# A nanobody against a C-type lectin domain

The site on this mammalian C-type lectin domain-containing protein poses a mixed chemical problem. Exposed aromatic rings lie among lysines, acids and small polar residues, so a binder must cover the rings without burying a charge that has no partner.

Target: MTGCRRKGNAIAFFKTFNSWTDSQKCCLRMKSQLLMIQDKAELDFIQNSIQDGIYFWIGLNITYPQKTWTWLDGTPLNPQLCEVKSKDEDNACAVITKKGVFSETCQTHSYHICQKMISSDDDL

Starting nanobody: QVQLVESGGGLVQAGGTLKLSCAASGSTFSYLNEAWYRQAPGKQRELVASIPNGDTKIYADSVKGRFTISKDNAENTLYLRMNSLKPEDTAVYYCKALVDLSDGPASYWGQGTQVTVSS

Predicted complex (target, then binder):
């Protein structure tokens, strides 16, 4: 059975150019977090919203000692969702582009996407 | 495959000017983002200036008004003009490019060029 969403996430694209850590701080100041992608529909939506040639930090990085791609909430990346294309073993943070999710050094500056849980409460 | 080669570093007195170049070579490719970073001994590599896709020039606060990033698309060369140099600008300067390859974007770094600013 397809379920209706009970809660949605507000997603905002920011062209403030920062490291991964500083981008996370920017999201936190807005009571949000770097984007965590939960399913294929959200992945497709984000990628369709991105212009070719632009990339954004997301809330996915390598955790140690396992060297596993892990979302900010501690959930490991589901390989059925996507693969992080890694060009260098020292690249420990993830960007999203129209062409996929790629690894990058966490000190590189990039745009970022924040995500905030939207309450499902209607006007009471 | 993309290769990046920096040049134009050297020793200069405080208040002086240098122009760094980063020549890119390889097959036909599209640039997604180009930047200069620097690393002083014992410090982390830090952004100096960038031209992200969309043509906005971005500078670190420490270099605003003194440094100018520019790109010559015909020669595939990224430039950094550094005016009013200070001893704290002493570092190895690296260019970085994110390029759009057929199998996805890839990042490339140059080998670096030393800039030394004497007081």
């Amino acid at each position: 059975m397809t379920g209706c969403r009970r809660k949605g996430n507000a997603i905002a694209f920011f062209k403030t150019f920062n490291s991964w850590t500083d981008s996370q701080k920017c999201c936190l100041r807005m009571k949000s977090q770097l984007l965590m992608i939960q399913d294929k529909a959200e992945l497709d939506f984000i990628q369709n919203s991105i212009q070719d040639g632009i990339y954004f930090w997301i809330g996915l990085n390598i955790t140690y000692p396992q060297k596993t791609w892990t979302w900010l909430d501690g959930t490991p990346l589901n390989p059925q969702l996507c693969e992080v294309k890694s060009k260098d073993e020292d690249n420990a943070c993830a960007v999203i582009t129209k062409k996929g999710v790629f690894s990058e050094t966490c000190q590189t500056h990039s745009y970022h996407i924040c995500q905030k849980m939207i309450s499902s409460d209607d006007d009471l | 495959q993309v290769q990046l080669v920096e040049s134009g570093g050297g020793l200069v007195q405080a208040g002086g000017t240098l122009k760094l170049s980063c020549a890119a070579s390889g097959s036909t490719f599209s640039y997604l983002n180009e930047a200069w970073y620097r690393q002083a001994p014992g410090k982390q590599r830090e952004l100096v200036a960038s031209i992200p896709n969309g043509d906005t020039k971005i500078y670190a606060d420490s270099v605003k008004g003194r440094f100018t990033i520019s790109k010559d698309n015909a020669e595939n060369t990224l430039y950094l003009r550094m005016n009013s140099l200070k001893p704290e600008d002493t570092a190895v300067y690296y260019c970085k490019a994110l390029v759009d390859l057929s199998d996805g974007p890839a990042s490339y770094w140059g080998q670096g060029t030393q800039v030394t600013v004497s007081s």

Numbering is sequential along each chain, not by an antibody scheme. The structures and all effects on binding described here are computed, not measured. Each variant is built on and compared with the reference, the best design up to that point.

At the start, binder CDR1 meets target Gly53 and Tyr55, CDR2 covers target Phe17, and CDR3 reaches target Lys87, Lys99, Phe102 and Glu104.

## CDR3 and the loops beside it

Variant 1 combines L98I, D100N, G104D and P105Y, and is superior by the score. Binder Tyr105 lies against target Thr97 and Phe102, where proline reached only Phe102. Binder Asn100 hydrogen-bonds to target Lys99 in place of a salt bridge, and Asp104 takes over from Asp103 in pairing with target Lys87. Binder Ile98 keeps the contact with target Tyr55. The broader ring is a plausible contributor, though the changes are not separated here. All four enter the reference.

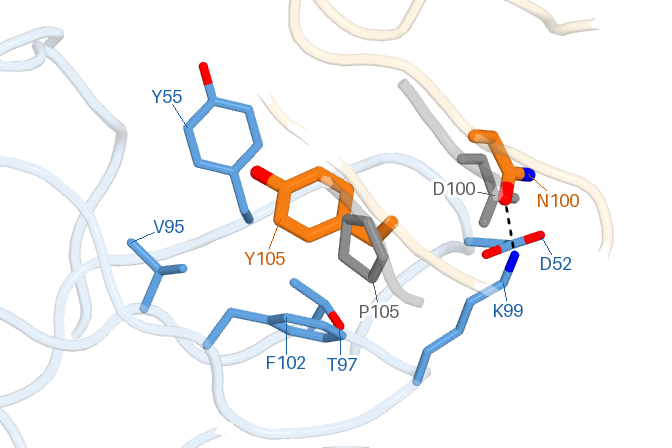
P105Y and D100N near target Thr97, Lys99 and Phe102, with old side chains gray, new ones orange and target residues blue. Here and below, any dashes link polar atoms that lie close in one sampled model; a bond that most other predictions lack is treated as absent in the text.

Variant 2, with K96S, N100F and D104N, scores far below the reference. The model cannot place it reliably. It gives up the groups that formed salt bridges from binder Lys96 to target Glu104 and from binder Asp104 to target Lys87, along with the amide that bonded to target Lys99. Any of these losses could matter.

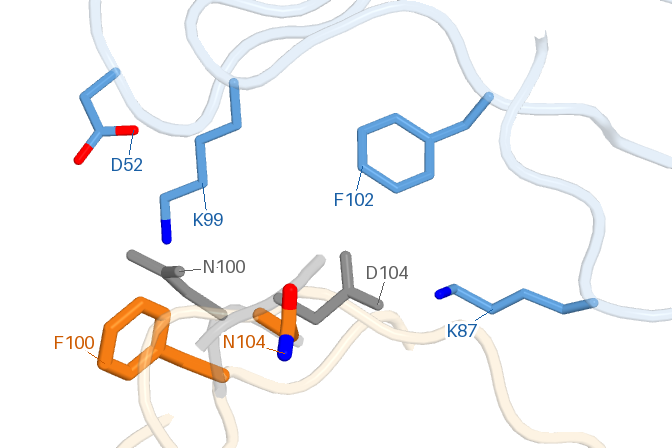
D104N and N100F laid onto the reference pose, near target Lys87, Lys99 and Phe102.

Variant 3 makes D104Y alone and is far less likely to bind, by the model. No dependable pose emerges. Tyrosine cannot form the salt bridge with target Lys87, and its bulk may also disturb the loop.

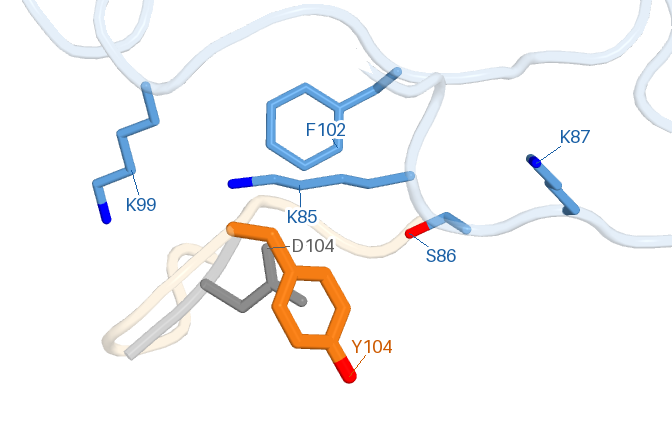
D104Y beside target Lys85, Lys87, Lys99 and Phe102.

Variant 4 carries P52T, N53R, N100V and D104S, and is inferior by the score. Binder Val100 and Ser104 only graze target Lys99, and their predecessors' hydrogen bond and salt bridge are gone. Binder Thr52 loses proline's contact with target Phe17, while Arg53 merely brushes target Asp52 and Gly53. A new hydrogen bond from binder Gln44 to target Gln107 apparently does not compensate.

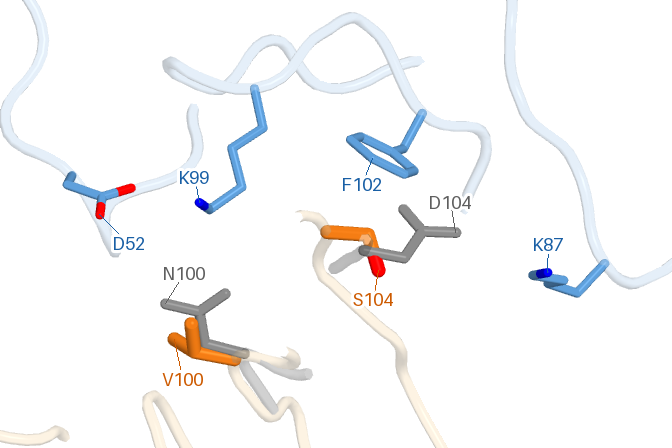
D104S and N100V near target Lys87, Lys99 and Phe102.

Variant 5, with L32W, I98L and A106V, is predicted to bind more weakly. Its placement is uncertain. In the reference, binder Leu32 rests against target Gly53 and Ile98 against target Tyr55, while Ala106 has no steady partner. Tryptophan may be too large so close to the target backbone, but that remains a guess.

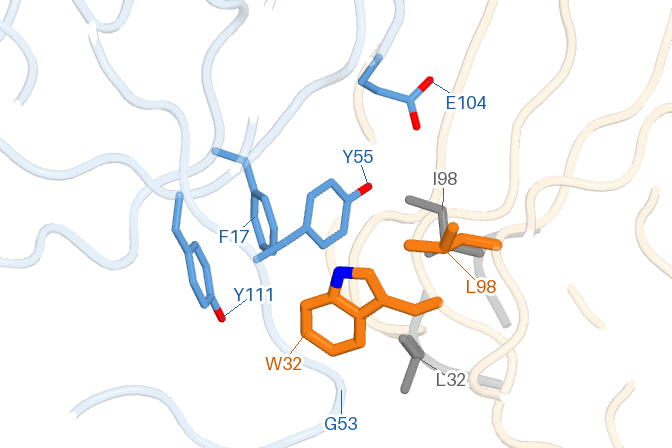
L32W and I98L near target Gly53, Tyr55 and Glu104.

Variant 6 is the single reversion Y105P, and it scores below the reference. Proline keeps target Phe102 but loses Thr97, and the hydrogen bond from binder Asn100 to target Lys99 disappears. The score falls even though binder Ile98 now reaches target Phe102 and binder Asp104 pairs with target Lys85. This isolates a benefit of tyrosine, probably its wider coverage of the target strands.

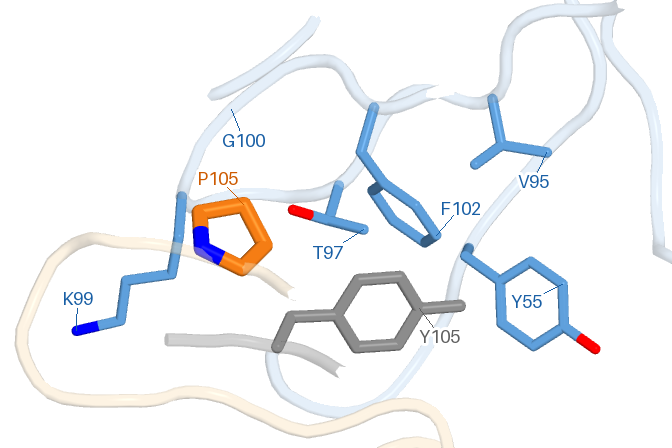
Y105P near target Val95, Thr97, Lys99 and Phe102.

## CDR2 and the strand face under CDR3

Variant 7 makes N53I alone and is predicted to bind far more tightly. Binder Asn53 only skimmed target Gly53 and Ile54, whereas isoleucine settles against Gly53. A glycine leaves the backbone exposed, and a nonpolar side chain may cover it at less cost in shed water than an amide.

The effect also spreads. Binder Tyr105 gains contact with target Val95 and a hydrogen bond to target Glu104, while binder Asn33 loses its bond to target Tyr55 and Pro52 leaves target Phe17. Some of the gain may therefore come from reseating the whole binder. Ile53 is carried forward.

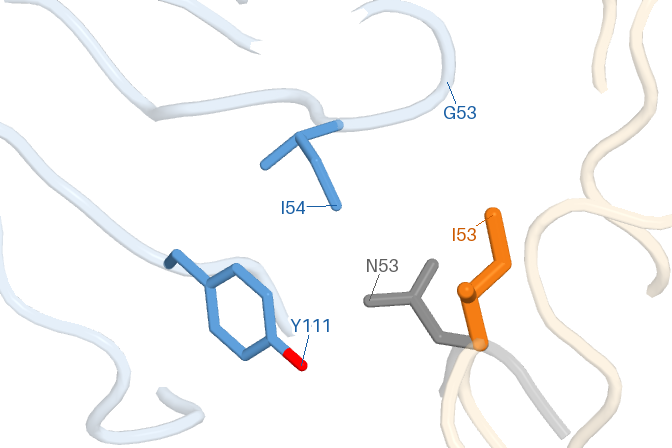
N53I beside target Gly53, Ile54 and Tyr111.

Variant 8 brings S102Q, D104P, Y105D and Y108E, and is far inferior by the score. It has no trustworthy pose. In the reference, binder Tyr105 touches target Tyr55, Val95, Thr97 and Phe102, and binder Asp104 now also lies against Phe102. Aspartate at 105 would lose that coverage and bring a negative charge near target Glu104, a likely liability. Binder positions 102 and 108 had no steady contacts to lose.

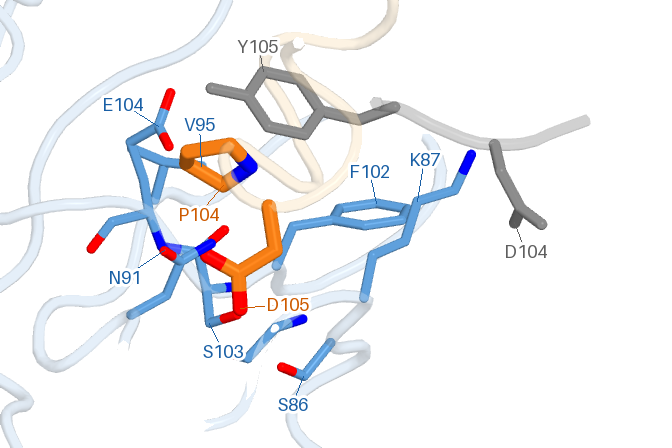
Y105D and D104P laid onto the reference pose, near target Lys87, Val95, Phe102 and Glu104.

Variant 9 pairs P52N with T56N and scores above the reference. Binder Pro52 was only brushing target Tyr111. Asparagine hydrogen-bonds to that tyrosine and lies against target Phe17, as suits a flat, polar amide. Binder position 56 has no steady contact before or after, so position 52 is the likelier source, though it is not tested alone. Both changes are kept.

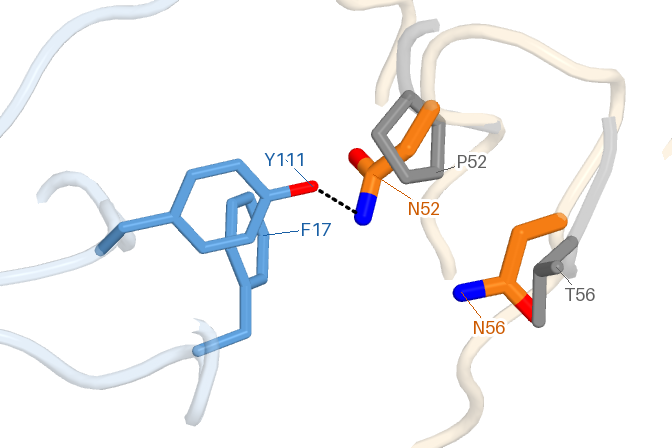
P52N and T56N near target Phe17 and Tyr111.

Variant 10, with N33G, I58G, D104R and S107R, is much less likely to bind, by the model. Its position on the target is unresolved. The glycines remove binder Ile58 from target Phe17 and erase Asn33's light contacts with target Phe17 and Tyr55. Arginine at binder 104 reverses a charge near the target lysines. At 107 it could in principle pair with target Glu104, but may not fit where serine made a short-reach hydrogen bond.

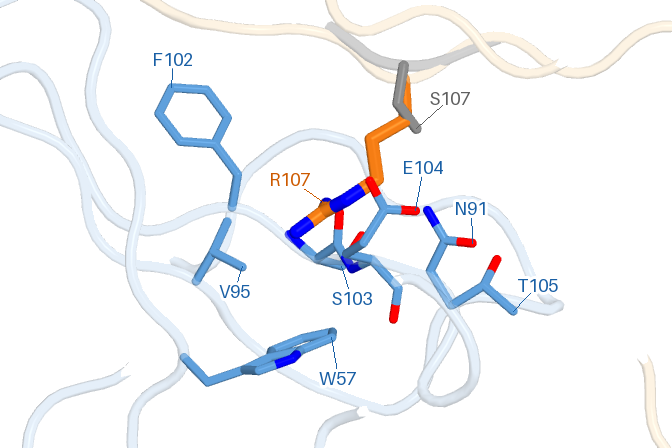
S107R laid onto the reference pose, near target Asn91, Phe102, Glu104 and Thr105.

Variant 11 combines S50F, N52E, Y105P and S107D, and falls far below the reference in score. Again the model settles on no pose. Y105P was already unfavorable alone, and binder Asp107 would face target Glu104 with a like charge. In CDR2, the amide bonded to target Tyr111 becomes an acid, and a large ring replaces a serine that just reached target Phe17.

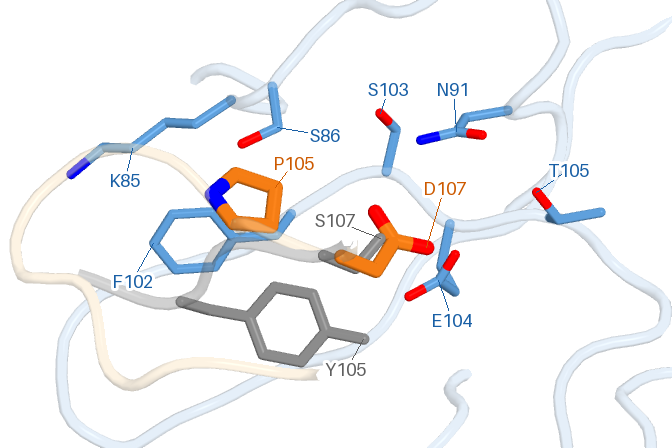
Y105P and S107D laid onto the reference pose, near target Phe102, Ser103 and Glu104.

## CDR1 and its neighbors around target Tyr55

Variant 12 makes N33M and D103E, and is predicted to bind far more weakly. Binder Met33 grazes target Tyr55, as asparagine did, and loses a faint contact with target Phe17. Binder Glu103, like aspartate, scarcely reaches target Lys99. These small differences do not explain so large a drop.

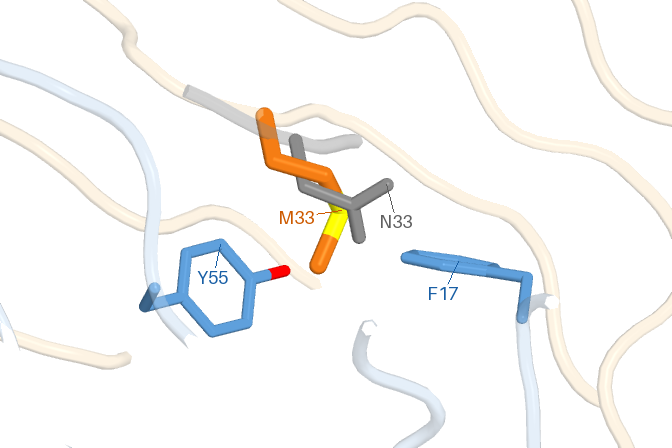
N33M near target Phe17 and Tyr55.

Variant 13, with L32Q, I53L and K96R, is far inferior by the score. No reliable complex is modelled. Glutamine puts a polar group where binder Leu32 covered target Gly53 and Tyr55, and Leu53 reshapes a by now light contact with target Gly53 and Ile54. Arginine keeps the charge of binder Lys96 but may not reproduce its bonds to target Glu104 and Thr108. The cause cannot be singled out.

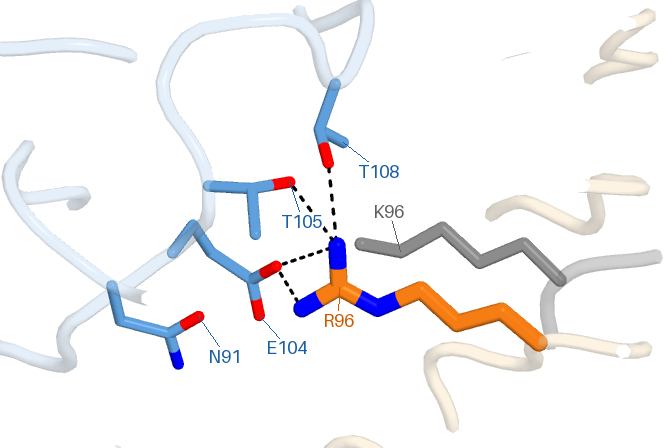
K96R near target Glu104, Thr105 and Thr108.

Variant 14 pairs L32V with I98L and scores far below the reference. Its pose is also in doubt. Both binder positions touch target Tyr55, so shortening one side chain while moving the other's branch point may spoil the fit around that ring. I98L also appeared in variant 5, yet the starting design docked with Leu98, so leucine is not excluded outright.

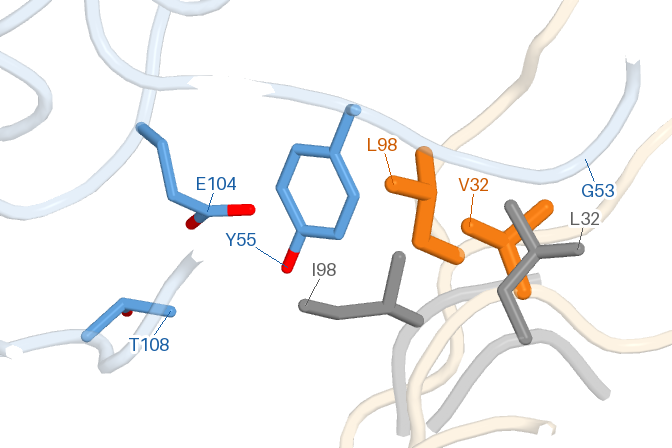
L32V and I98L near target Gly53, Tyr55 and Glu104.

Variant 15 carries L32M, D103I and Y105W, and by the model is far less likely to bind. It cannot be positioned with confidence. Binder Trp105 stays aromatic but is larger and lacks the hydroxyl available for bonding to target Glu104. Binder Met32 alters the contact with target Gly53 and Tyr55, and Ile103 removes an acid near target Lys99. The three effects are not separable.

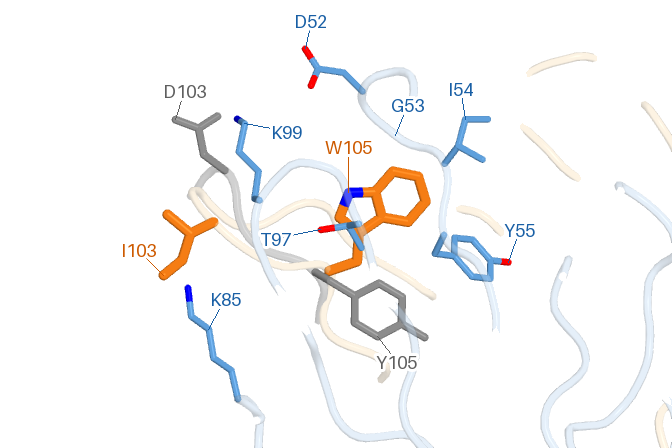
Y105W and D103I laid onto the reference pose, near target Tyr55, Lys85, Thr97 and Lys99.

Variant 16 combines L32V, S50D and I53M, and is predicted to bind more tightly. The binder shifts on the target. Binder Ser50 hardly reached target Phe17, whereas Asp50 lies against target His109 and hydrogen-bonds to both its side chain and backbone. Binder Met53 makes a firmer contact with target Ile54, and Val32 keeps target Tyr55 while leaving Gly53.

The framework moves too. Binder Arg45 gains a salt bridge to target Asp90 and a backbone hydrogen bond to target Gln107. Binder Tyr37 trades target Thr108 and His109 for a bond to Thr105, and binder Leu47 leaves target Phe17. Asp50 may anchor this arrangement, but no change is isolated. L32V also appeared in variant 14, so its effect evidently has to be read with its partners. All three changes are kept.

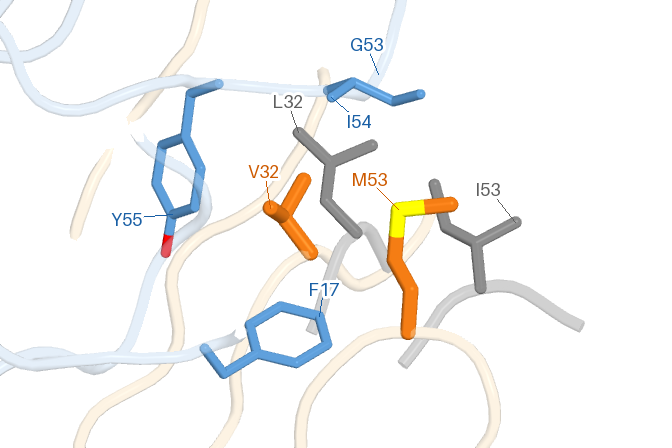
I53M and L32V near target Phe17, Gly53, Ile54 and Tyr55.

## The assembled interface

Variant 16 is the best design overall. It scores far above the start, and its predicted interface is confident. It carries L32V, S50D, P52N, N53M, T56N, L98I, D100N, G104D and P105Y.

Final nanobody: QVQLVESGGGLVQAGGTLKLSCAASGSTFSYVNEAWYRQAPGKQRELVADINMGDNKIYADSVKGRFTISKDNAENTLYLRMNSLKPEDTAVYYCKAIVNLSDDYASYWGQGTQVTVSS

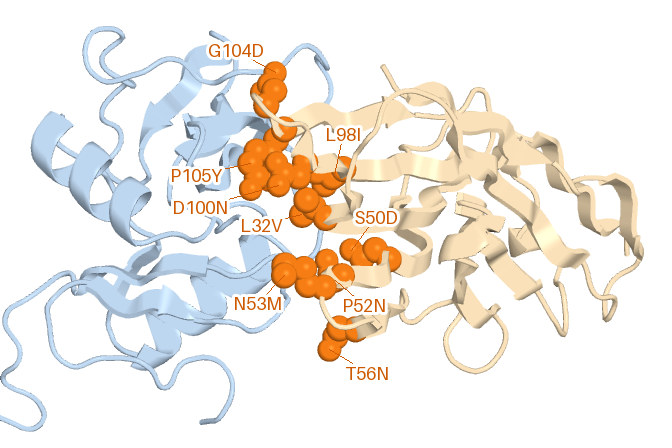
The whole final complex, with the target pale blue, the binder pale orange and side chains that differ from the start as orange spheres.

The predictions favor nonpolar cover for the target's Gly53 to Tyr55 loop, with isoleucine or methionine at binder 53 and compact aliphatic residues at 32 and 98. They favor tyrosine at binder 105, which in the final pose spans target Gly53, Thr97, Lys99 and Phe102 and bonds to the backbone of Gly53 and Ile54. Positions 53 and 105 have the clearest support, since single changes test them. Target Phe17 is covered by binder Asn52, Asn56 and Ile58.

The polar partners in the favored design are binder Lys96 and Ser107 for target Glu104, Asn100 for target Lys99, and Asp50 for target His109. The framework adds Arg45 against target Asp90, Tyr37 against target Thr105 and Trp109 against target Asp88.

The predictions disfavor proline at binder 105 and tyrosine in place of Asp104, although that aspartate has no clear contact in the final pose. On weaker evidence from combined changes, they also disfavor acids facing target Glu104, replacement of binder Lys96, Asn33 or Ile98, and stripping away the side chains that cover target Phe17.